Substitutions in a nanobody against adenosylmethionine decarboxylase

The target is adenosylmethionine decarboxylase from the TACK group.

Target sequence: MERAFEYHVIGELFGVSRNLLEDISFVESALIESVMNSGLTLFDIITMRKPNGGVLSIAIIGESHAAVHTWPESGSITVSISSCKDAVSTWRVFWELKRIFGARDHKAIELRSGILLLERAREDLLEAII

Starting nanobody, numbered sequentially along the chain: EVQLLESGGGEVQPGGSLRLSCAASGFKPKSNFASWYRQAPGKQREWVSIILDKGRILYAESVKGRFTISRDNAKNTLYLQMSSLRAEDTAVYYCARSPVGRSADLRRQRFYWGQGTLVTVKP

Predicted starting complex, target first:
Amino acid sequence: MERAFEYHVIGELFGVSRNLLEDISFVESALIESVMNSGLTLFDIITMRKPNGGVLSIAIIGESHAAVHTWPESGSITVSISSCKDAVSTWRVFWELKRIFGARDHKAIELRSGILLLERAREDLLEAII
Amino acid sequence: EVQLLESGGGEVQPGGSLRLSCAASGFKPKSNFASWYRQAPGKQREWVSIILDKGRILYAESVKGRFTISRDNAKNTLYLQMSSLRAEDTAVYYCARSPVGRSADLRRQRFYWGQGTLVTVKP
């Protein structure tokens, strides 16, 4: 794919067990599996524990990135996924994360950005600016 | 011209072992990226294991402790040693490799896939 156009899924997963959200190895493994099962290319991953017991994991992928930030105190995960491949693969990462974490509920949106968006829809761009 | 050829599949009893091989030709990789995937009948292809560029090895939870990925750079061959096999491990197994390391130009990033080798774990 040669386009600069990117698909984003930004969302939250709810109702996740606290012990999973505090487990640095589990969180990293979940993000890796979600990315790899979605047909995206994983280059590297950086995972760190925060002082409050939460975990931040960021995957560098060939099509952009995927990140999760866990909030053990609220049983939730903030998810940010960006890819230039297609919307299906981008959403697949989100659904894989939901499945692997066993989340009971979610809220998520899809956004588009990049050169093609700006070139194709100047008027639409004004309406899509967030 | 890049070619990947998987071999070593076959039928095995539960609890048995197999060693899959993936011989690569037509490139000298600048990175360590190498991975195994599998696809069971009627299911989507799923990731099994990967060697990241700097050599870090990762496994899907479903195979951790039972499967071992390795490579022999002299033979340009990737391996998957499978043990304690179960019925749910029945699938066509694929290797995937990238001859190009990290690159800012996504159009140059290519993963090559083999044709697959069938592993059947009998009931």

The structures and binding effects described here may be plausible, but all are computed predictions, not measurements.

Step 1. Problem: In the binder's CDR2, Ile50 grazes target Met36 and Leu42, while Leu58 rests on target Ile32. What do Ile50Phe and Leu58Met do together? Solution: They are predicted to destabilize the complex, so the starting design remains the running best. No reliable binding pose emerges. A phenyl ring may be too bulky at position 50, though its effect cannot be separated from that of the flexible methionine.

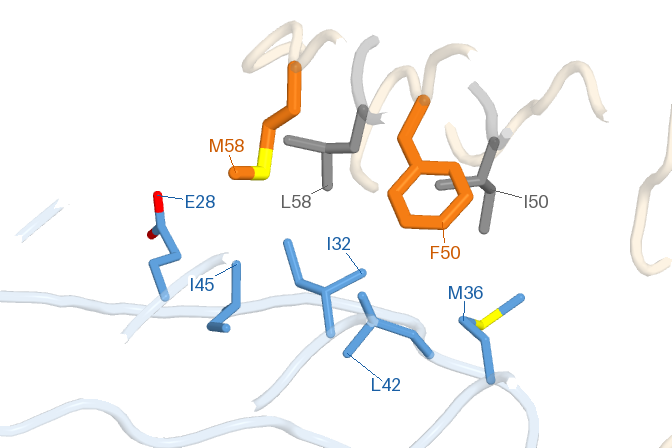
Ile50Phe and Leu58Met near target Ile32, Met36 and Leu42, with old side chains gray, new ones orange and target residues blue. In every panel, a dashed line is a polar contact in that particular model; only those that persist from model to model count as bonds in the text.

Step 2. Problem: In CDR2, Leu52 lies against target Leu42 and Arg56 forms a salt bridge with target Glu28; in CDR3, Leu106 meets target Glu63. How does a design with Leu52Ile, Arg56Tyr and Leu106Phe fare? Solution: Predicted binding is about unchanged, and the substitutions are not kept. In a shifted pose, Ile52 has no lasting contact, Tyr56 hydrogen-bonds to the backbone of target Ser25, and Phe106 brushes target Gly62. Other binder residues may compensate, as Phe33 takes up Leu42 and Lys54 pairs with Glu28.

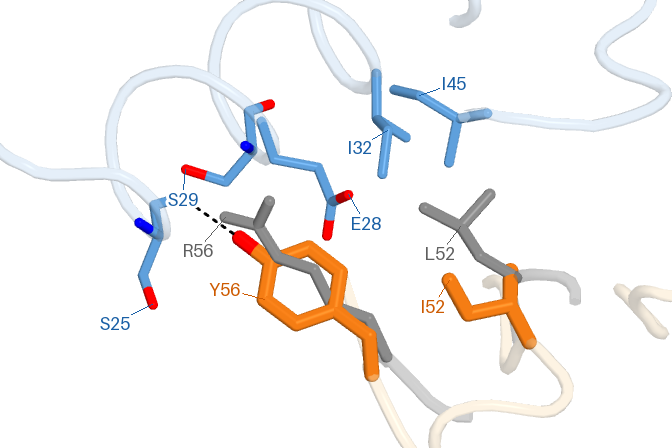
Arg56Tyr and Leu52Ile near target Ser25 and Glu28, with the old binder laid onto the new pose.

Step 3. Problem: What if Ile50Phe, at the light contact with target Met36 and Leu42, joins Arg56Tyr, at the bridge to target Glu28? Solution: This pair is expected to hurt and is dropped. Its pose is uncertain. Tyrosine at 56 is tolerated in step 2, so suspicion falls on Phe50, although the accompanying substitutions differ.

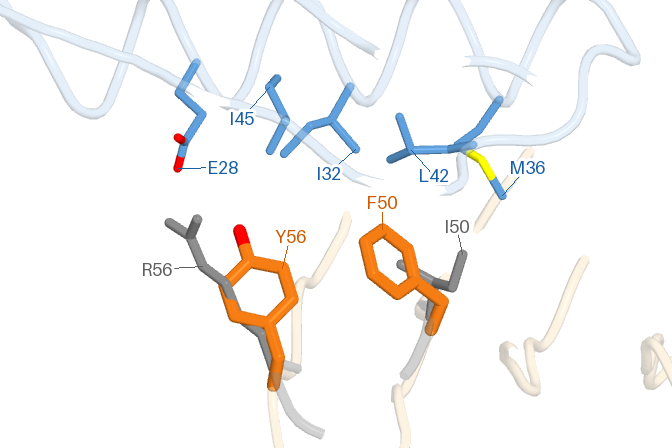
Arg56Tyr and Ile50Phe laid onto the earlier pose, near target Glu28, Met36 and Leu42.

Step 4. Problem: In CDR3, Arg102 forms a salt bridge with target Asp44, and Arg107 just reaches target Glu2. What follows from Arg102Asn and Arg107Val, with Ile50Asp beside target Met36 and Leu42? Solution: The variant is predicted to bind more weakly and is set aside. It cannot be placed with confidence. Plausible costs are the removal of an ion pair and the burial of a carboxylate against nonpolar side chains.

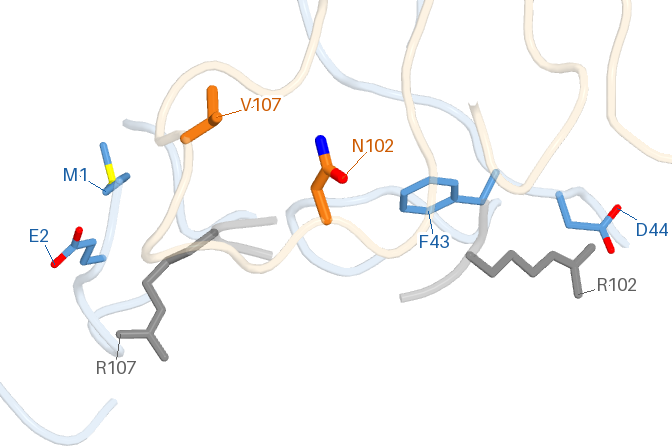
Arg107Val and Arg102Asn laid onto the earlier pose, near target Glu2 and Asp44.

Step 5. Problem: Binder Leu52, Arg56 and Arg107 meet target Leu42, Glu28 and, faintly, Glu2. What is the effect of Leu52Phe, Arg56Ser and Arg107Asn? Solution: A less stable complex is predicted, and the running best stands. There is no dependable pose to inspect, but serine cannot keep the salt bridge, and phenylalanine may fit poorly in leucine's place.

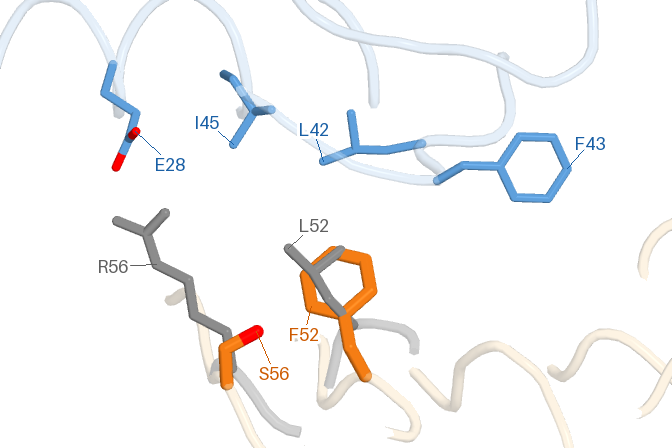
Leu52Phe and Arg56Ser laid onto the earlier pose, near target Glu28 and Leu42.

Step 6. Problem: Phe111 in CDR3 leans on target Thr41. What happens when Phe111Ile accompanies Leu52Asp and Arg56Lys, at the contacts with target Leu42 and Glu28? Solution: The combination is expected to hurt and is discarded. Its contacts are unresolved. Lysine preserves the positive charge, but aspartate is probably a poor partner for Leu42, and isoleucine may cover Thr41 less well than a ring.

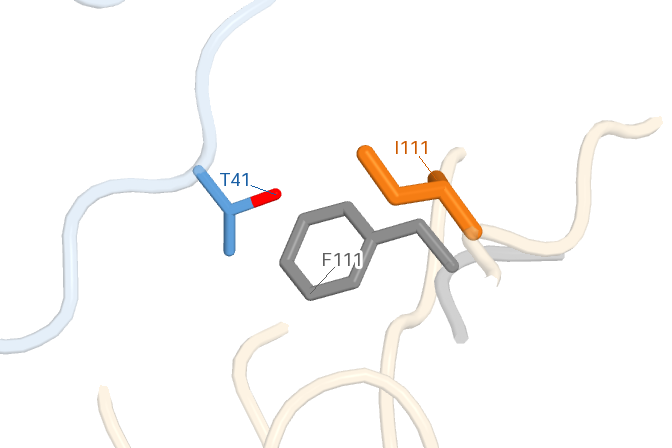
Phe111Ile laid onto the earlier pose, beside target Thr41.

Step 7. Problem: Binder Ile50 and Leu52 both face target Leu42, with Ile50 also near Met36. How do Ile50Trp and Leu52Met affect the complex? Solution: They are predicted to destabilize it, and neither is retained. No trustworthy pose results. Both residues remain hydrophobic, which suggests that shape matters here; the large indole may crowd the patch.

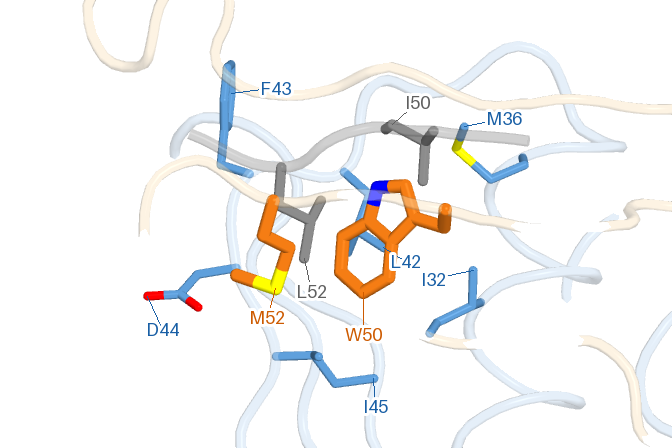
Ile50Trp and Leu52Met with target Ile32, Met36, Leu42 and Phe43.

Step 8. Problem: Ser35 in CDR1 has no regular target partner, whereas Leu52 touches target Leu42. What do Ser35Ala and Leu52Val bring? Solution: Weaker binding is predicted, leaving the running best in place. The binding geometry is unclear. Valine may be too short to reach Leu42, though an indirect effect of losing the serine hydroxyl is also possible.

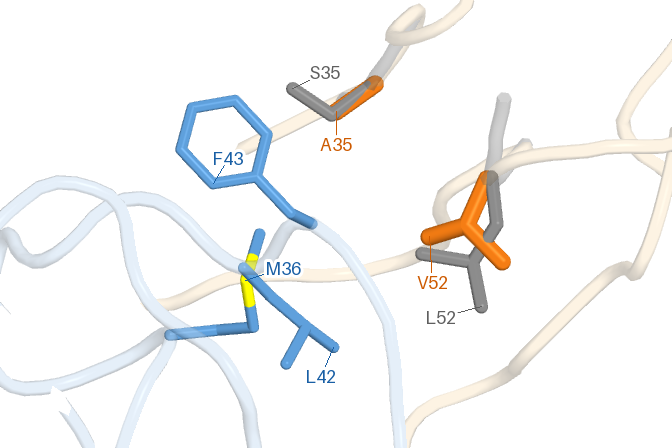
Leu52Val and Ser35Ala laid onto the earlier pose, near target Met36, Leu42 and Phe43.

Step 9. Problem: Gln109 in CDR3 sits against target Phe43. What comes of Gln109Tyr with Leu52Phe and Leu106Gln, which replace the leucines on target Leu42 and Glu63? Solution: These substitutions are expected to hurt and are left behind. The binder finds no convincing placement. Leu52Phe also appears in step 5, making it a suspect, but neither step isolates it.

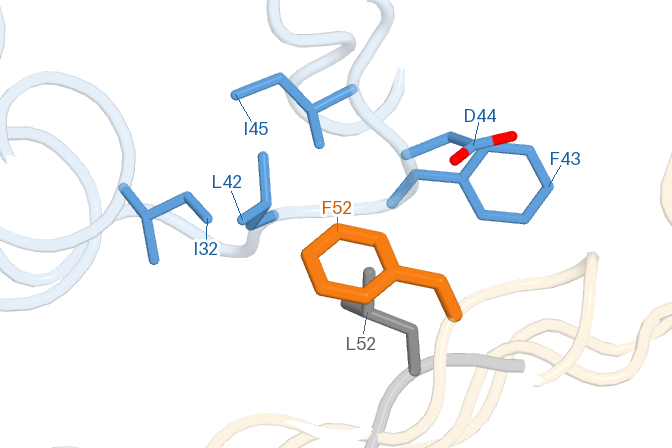
Leu52Phe with target Leu42, Phe43 and Ile45.

Step 10. Problem: Ser35Lys changes a binder residue with no steady contact, and Arg56Lys changes the partner of target Glu28. How does the complex respond? Solution: The pair is predicted to destabilize it and is not adopted. Without a reliable pose, the cause is open. A long, charged side chain may not fit at 35, or lysine may fail to reproduce arginine's reach.

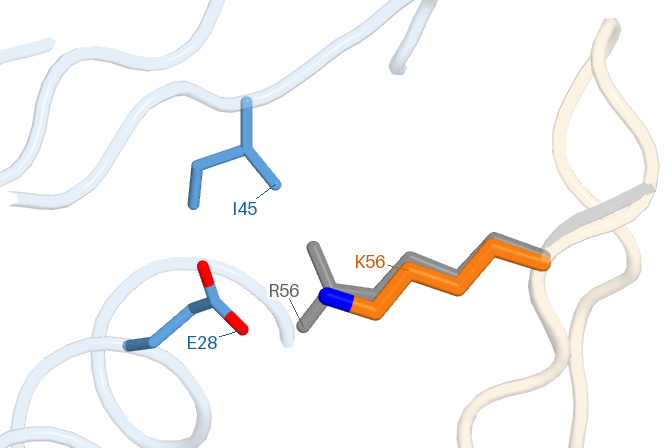
Arg56Lys laid onto the earlier pose, near target Glu28 and Ile45.

Step 11. Problem: Ile50Leu and Leu52Val alter the binder's aliphatic side chains facing target Met36 and Leu42. What is the result? Solution: The design is predicted to bind more weakly, so the running best holds. Its pose is again doubtful. Moving a branch and removing a methylene are small changes, which suggests a patch sensitive to exact shape.

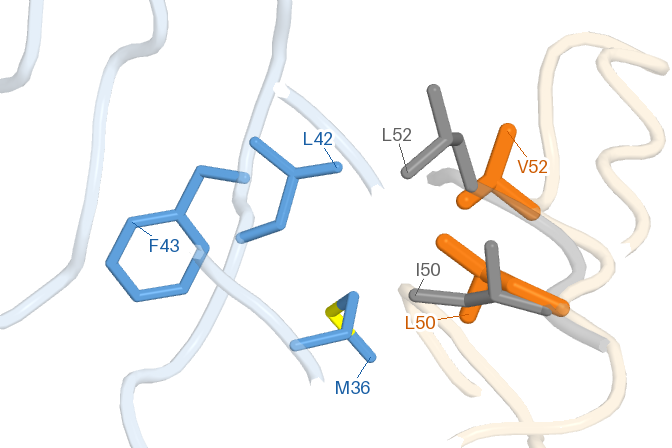
Ile50Leu and Leu52Val laid onto the earlier pose, near target Met36 and Leu42.

Step 12. Problem: In CDR3, Arg102 pairs with target Asp44, Arg107 skims Glu2, and Gln109 meets Phe43. What do Arg102Gly, Arg107Tyr and Gln109Trp do? Solution: Together they are expected to hurt, and they are dropped. No new contacts can be assigned. Glycine removes the salt bridge and may loosen the loop, which the added rings apparently do not offset.

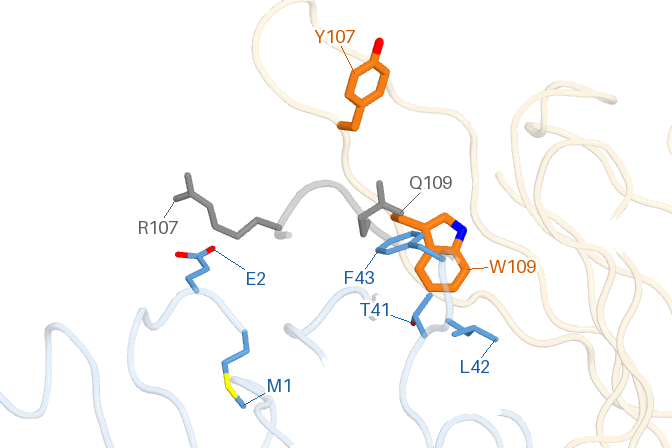
Gln109Trp and Arg107Tyr laid onto the earlier pose, near target Glu2 and Phe43.

Step 13. Problem: Phe33 in CDR1 lies on target Phe43 and Leu52 on target Leu42, while Gly101 in CDR3 has no stable partner. How do Phe33Gln, Leu52Met and Gly101Phe fare? Solution: The prediction is weaker binding, so the starting design is still the running best. No clear pose appears. Losing the aromatic contact with Phe43 is one plausible cause, though either other substitution could contribute.

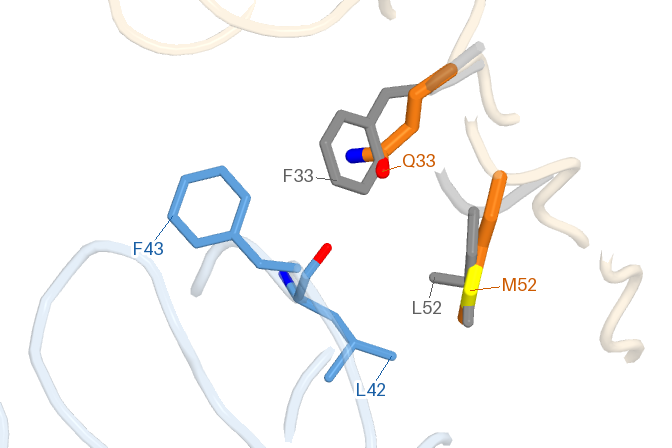
Phe33Gln and Leu52Met laid onto the earlier pose, near target Leu42 and Phe43.

Step 14. Problem: In CDR2, Asp53 makes no lasting target contact, and Leu58 rests on target Ile32. What follows from Asp53Arg and Leu58Tyr? Solution: The variant is predicted to bind far more tightly and becomes the running best. The pose shifts, and Tyr58 spreads across target Glu28, Ile32 and Ile45. Binder Asn32 gains target Phe43, while binder Phe33 gains Met36 and Thr41. The broad tyrosine ring probably covers this surface better than leucine. Arg53 has no steady contact, but an indirect contribution cannot be excluded.

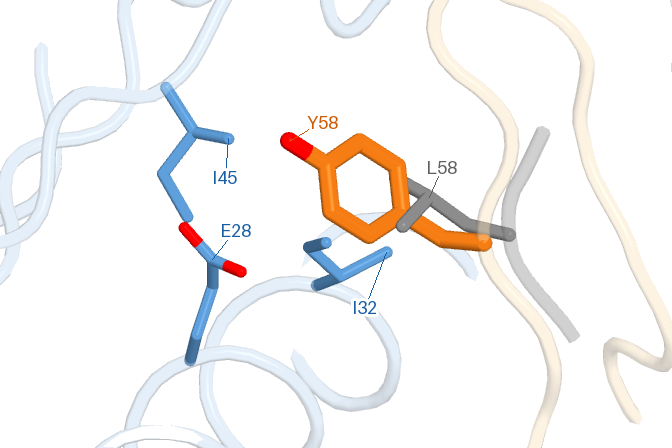
Leu58Tyr with target Glu28, Ile32 and Ile45.

Step 15. Problem: Binder Phe33 now sits on target Met36 and Thr41, and Ser98 in CDR3 grazes Thr41. What is the effect of Phe33Tyr and Ser98Ala? Solution: They are predicted to destabilize the complex and are not kept. Tyr33 holds Thr41 but loses Met36, Ala98 has no regular contact, and binder Asn32 leaves target Phe43. The added hydroxyl may suit the nonpolar surroundings of Met36 poorly, and alanine may offer Thr41 too little.

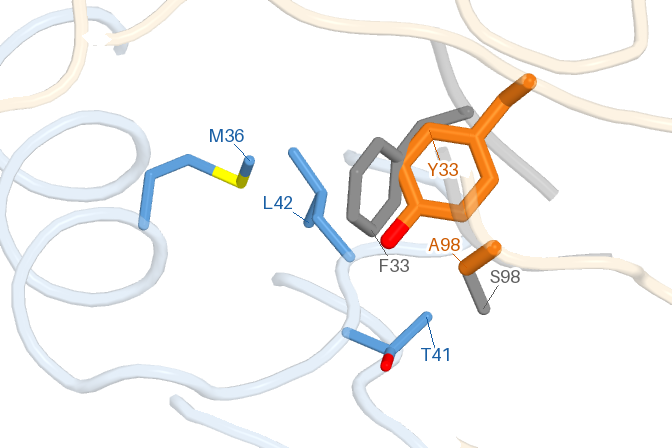
Phe33Tyr and Ser98Ala with target Met36, Thr41 and Leu42.

Step 16. Problem: Asn32 in CDR1 touches target Thr41 and Phe43, and Ser98 brushes Thr41. Binder Arg107 now lies against target Phe5 and Cys84, near the like charge of Arg3. What do Asn32Phe, Ser98Asp and Arg107Glu bring? Solution: The set is expected to hurt and is discarded. None of the new residues keeps a steady contact. Binder Phe33 trades target Met36 for Phe43, and framework Tyr37 loses both its packing against Met36 and its hydrogen bond to that residue's backbone. A looser hold around Thr41 and Met36 may explain the result.

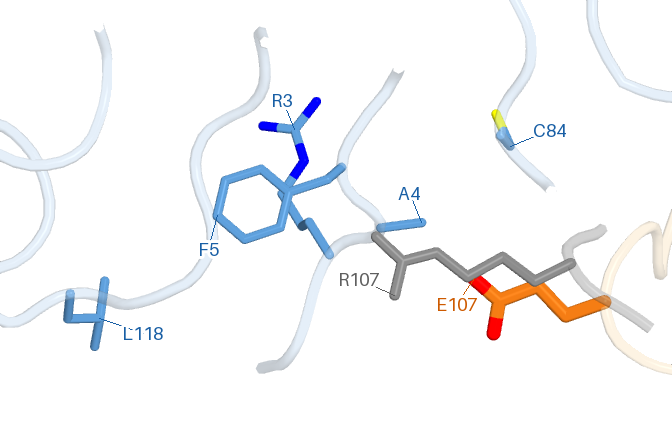
Arg107Glu with target Arg3, Phe5 and Cys84.

Step 17. Problem: Binder Arg56 now forms a salt bridge with target Asp44 and a hydrogen bond to the Ile45 backbone. Binder Asn32 meets target Thr41 and Phe43, and Tyr58 covers target Glu28, Ile32 and Ile45. How do Asn32Asp, Arg56Tyr and Tyr58Phe fare? Solution: Far weaker binding is predicted, and the running best stands. Phe58 keeps the tyrosine's partners, but Asp32 and Tyr56 disengage, and Phe33 moves from target Met36 to Phe43. The losses at 32 and 56 are the likeliest cause, and a new bridge from binder Lys54 to Asp44 seems not to make up for them.

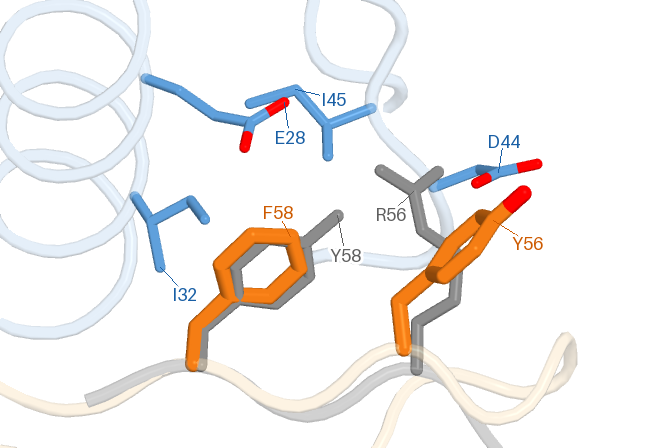
Tyr58Phe and Arg56Tyr with target Glu28, Ile32, Asp44 and Ile45.

Step 18. Problem: In CDR3, Ser98 skims target Thr41, Leu106 meets target Glu63, and Arg107 touches target Phe5 and Cys84 near Arg3. What comes of Ser98Asn, Leu106Pro and Arg107Glu? Solution: They are predicted to stabilize the complex and are carried forward. In a shifted pose, Asn98 settles against Thr41, while Pro106 and Glu107 have no steady partners. Binder Phe33 exchanges target Met36 for Phe43, Tyr58 exchanges target Glu28 for Leu42, and Asn32 loses Phe43. Framework Glu61 gains a hydrogen bond to target Ser29. The new contacts and relief of repulsion near Arg3 may all contribute, but step 16 shows that Arg107Glu does not guarantee a gain.

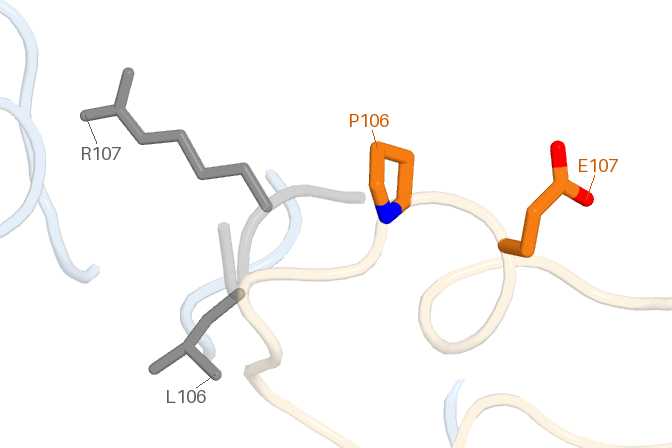
Arg107Glu and Leu106Pro, with the old binder laid onto the new pose and no target residue close enough to draw.

The overall best is the design from step 18, which carries Asp53Arg, Leu58Tyr, Ser98Asn, Leu106Pro and Arg107Glu. It is predicted to bind far more tightly than the starting design, through a confidently modelled interface.

Final sequence: EVQLLESGGGEVQPGGSLRLSCAASGFKPKSNFASWYRQAPGKQREWVSIILRKGRIYYAESVKGRFTISRDNAKNTLYLQMSSLRAEDTAVYYCARNPVGRSADPERQRFYWGQGTLVTVKP

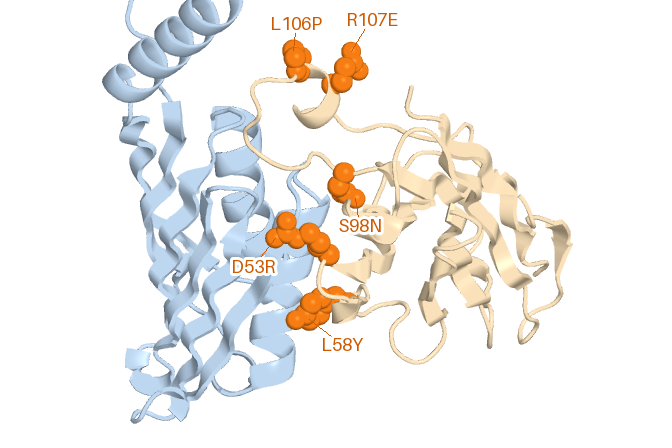
The whole final complex, with the target pale blue, the binder pale orange and side chains that differ from the start as orange spheres.

The predictions favor a binder that covers the target's helical Ile32 and Met36 and the neighboring stretch from Thr41 to Ile45 with well-fitted nonpolar side chains. Aromatic residues do much of this work: binder Tyr58 on target Ile32, Leu42 and Ile45; binder Phe33 on target Thr41 and Phe43; and framework Trp47 on target Ile32, Glu33 and Met36, with a backbone hydrogen bond to Asn37. Among them, the favored aliphatic residues are Ile50 against target Met36 and Leu52 against target Leu42 and Phe43.

Around this core, the predictions favor arginine at binder position 56, serving target Asp44 and the Ile45 backbone, and a neutral amide at 98 against target Thr41. Framework Glu61 and Lys64 supply hydrogen bonds to target Ser29, while in CDR3 Arg102 rests on target Phe5 and Glu63, and Phe111 on target Gly39.

They disfavor designs that add bulk or negative charge at binder positions 50 or 52, shorten Leu52, make Phe33 more polar, replace Asn32, or remove Arg56 once it pairs with target Asp44. Because every step combines substitutions, each of these preferences is an inference.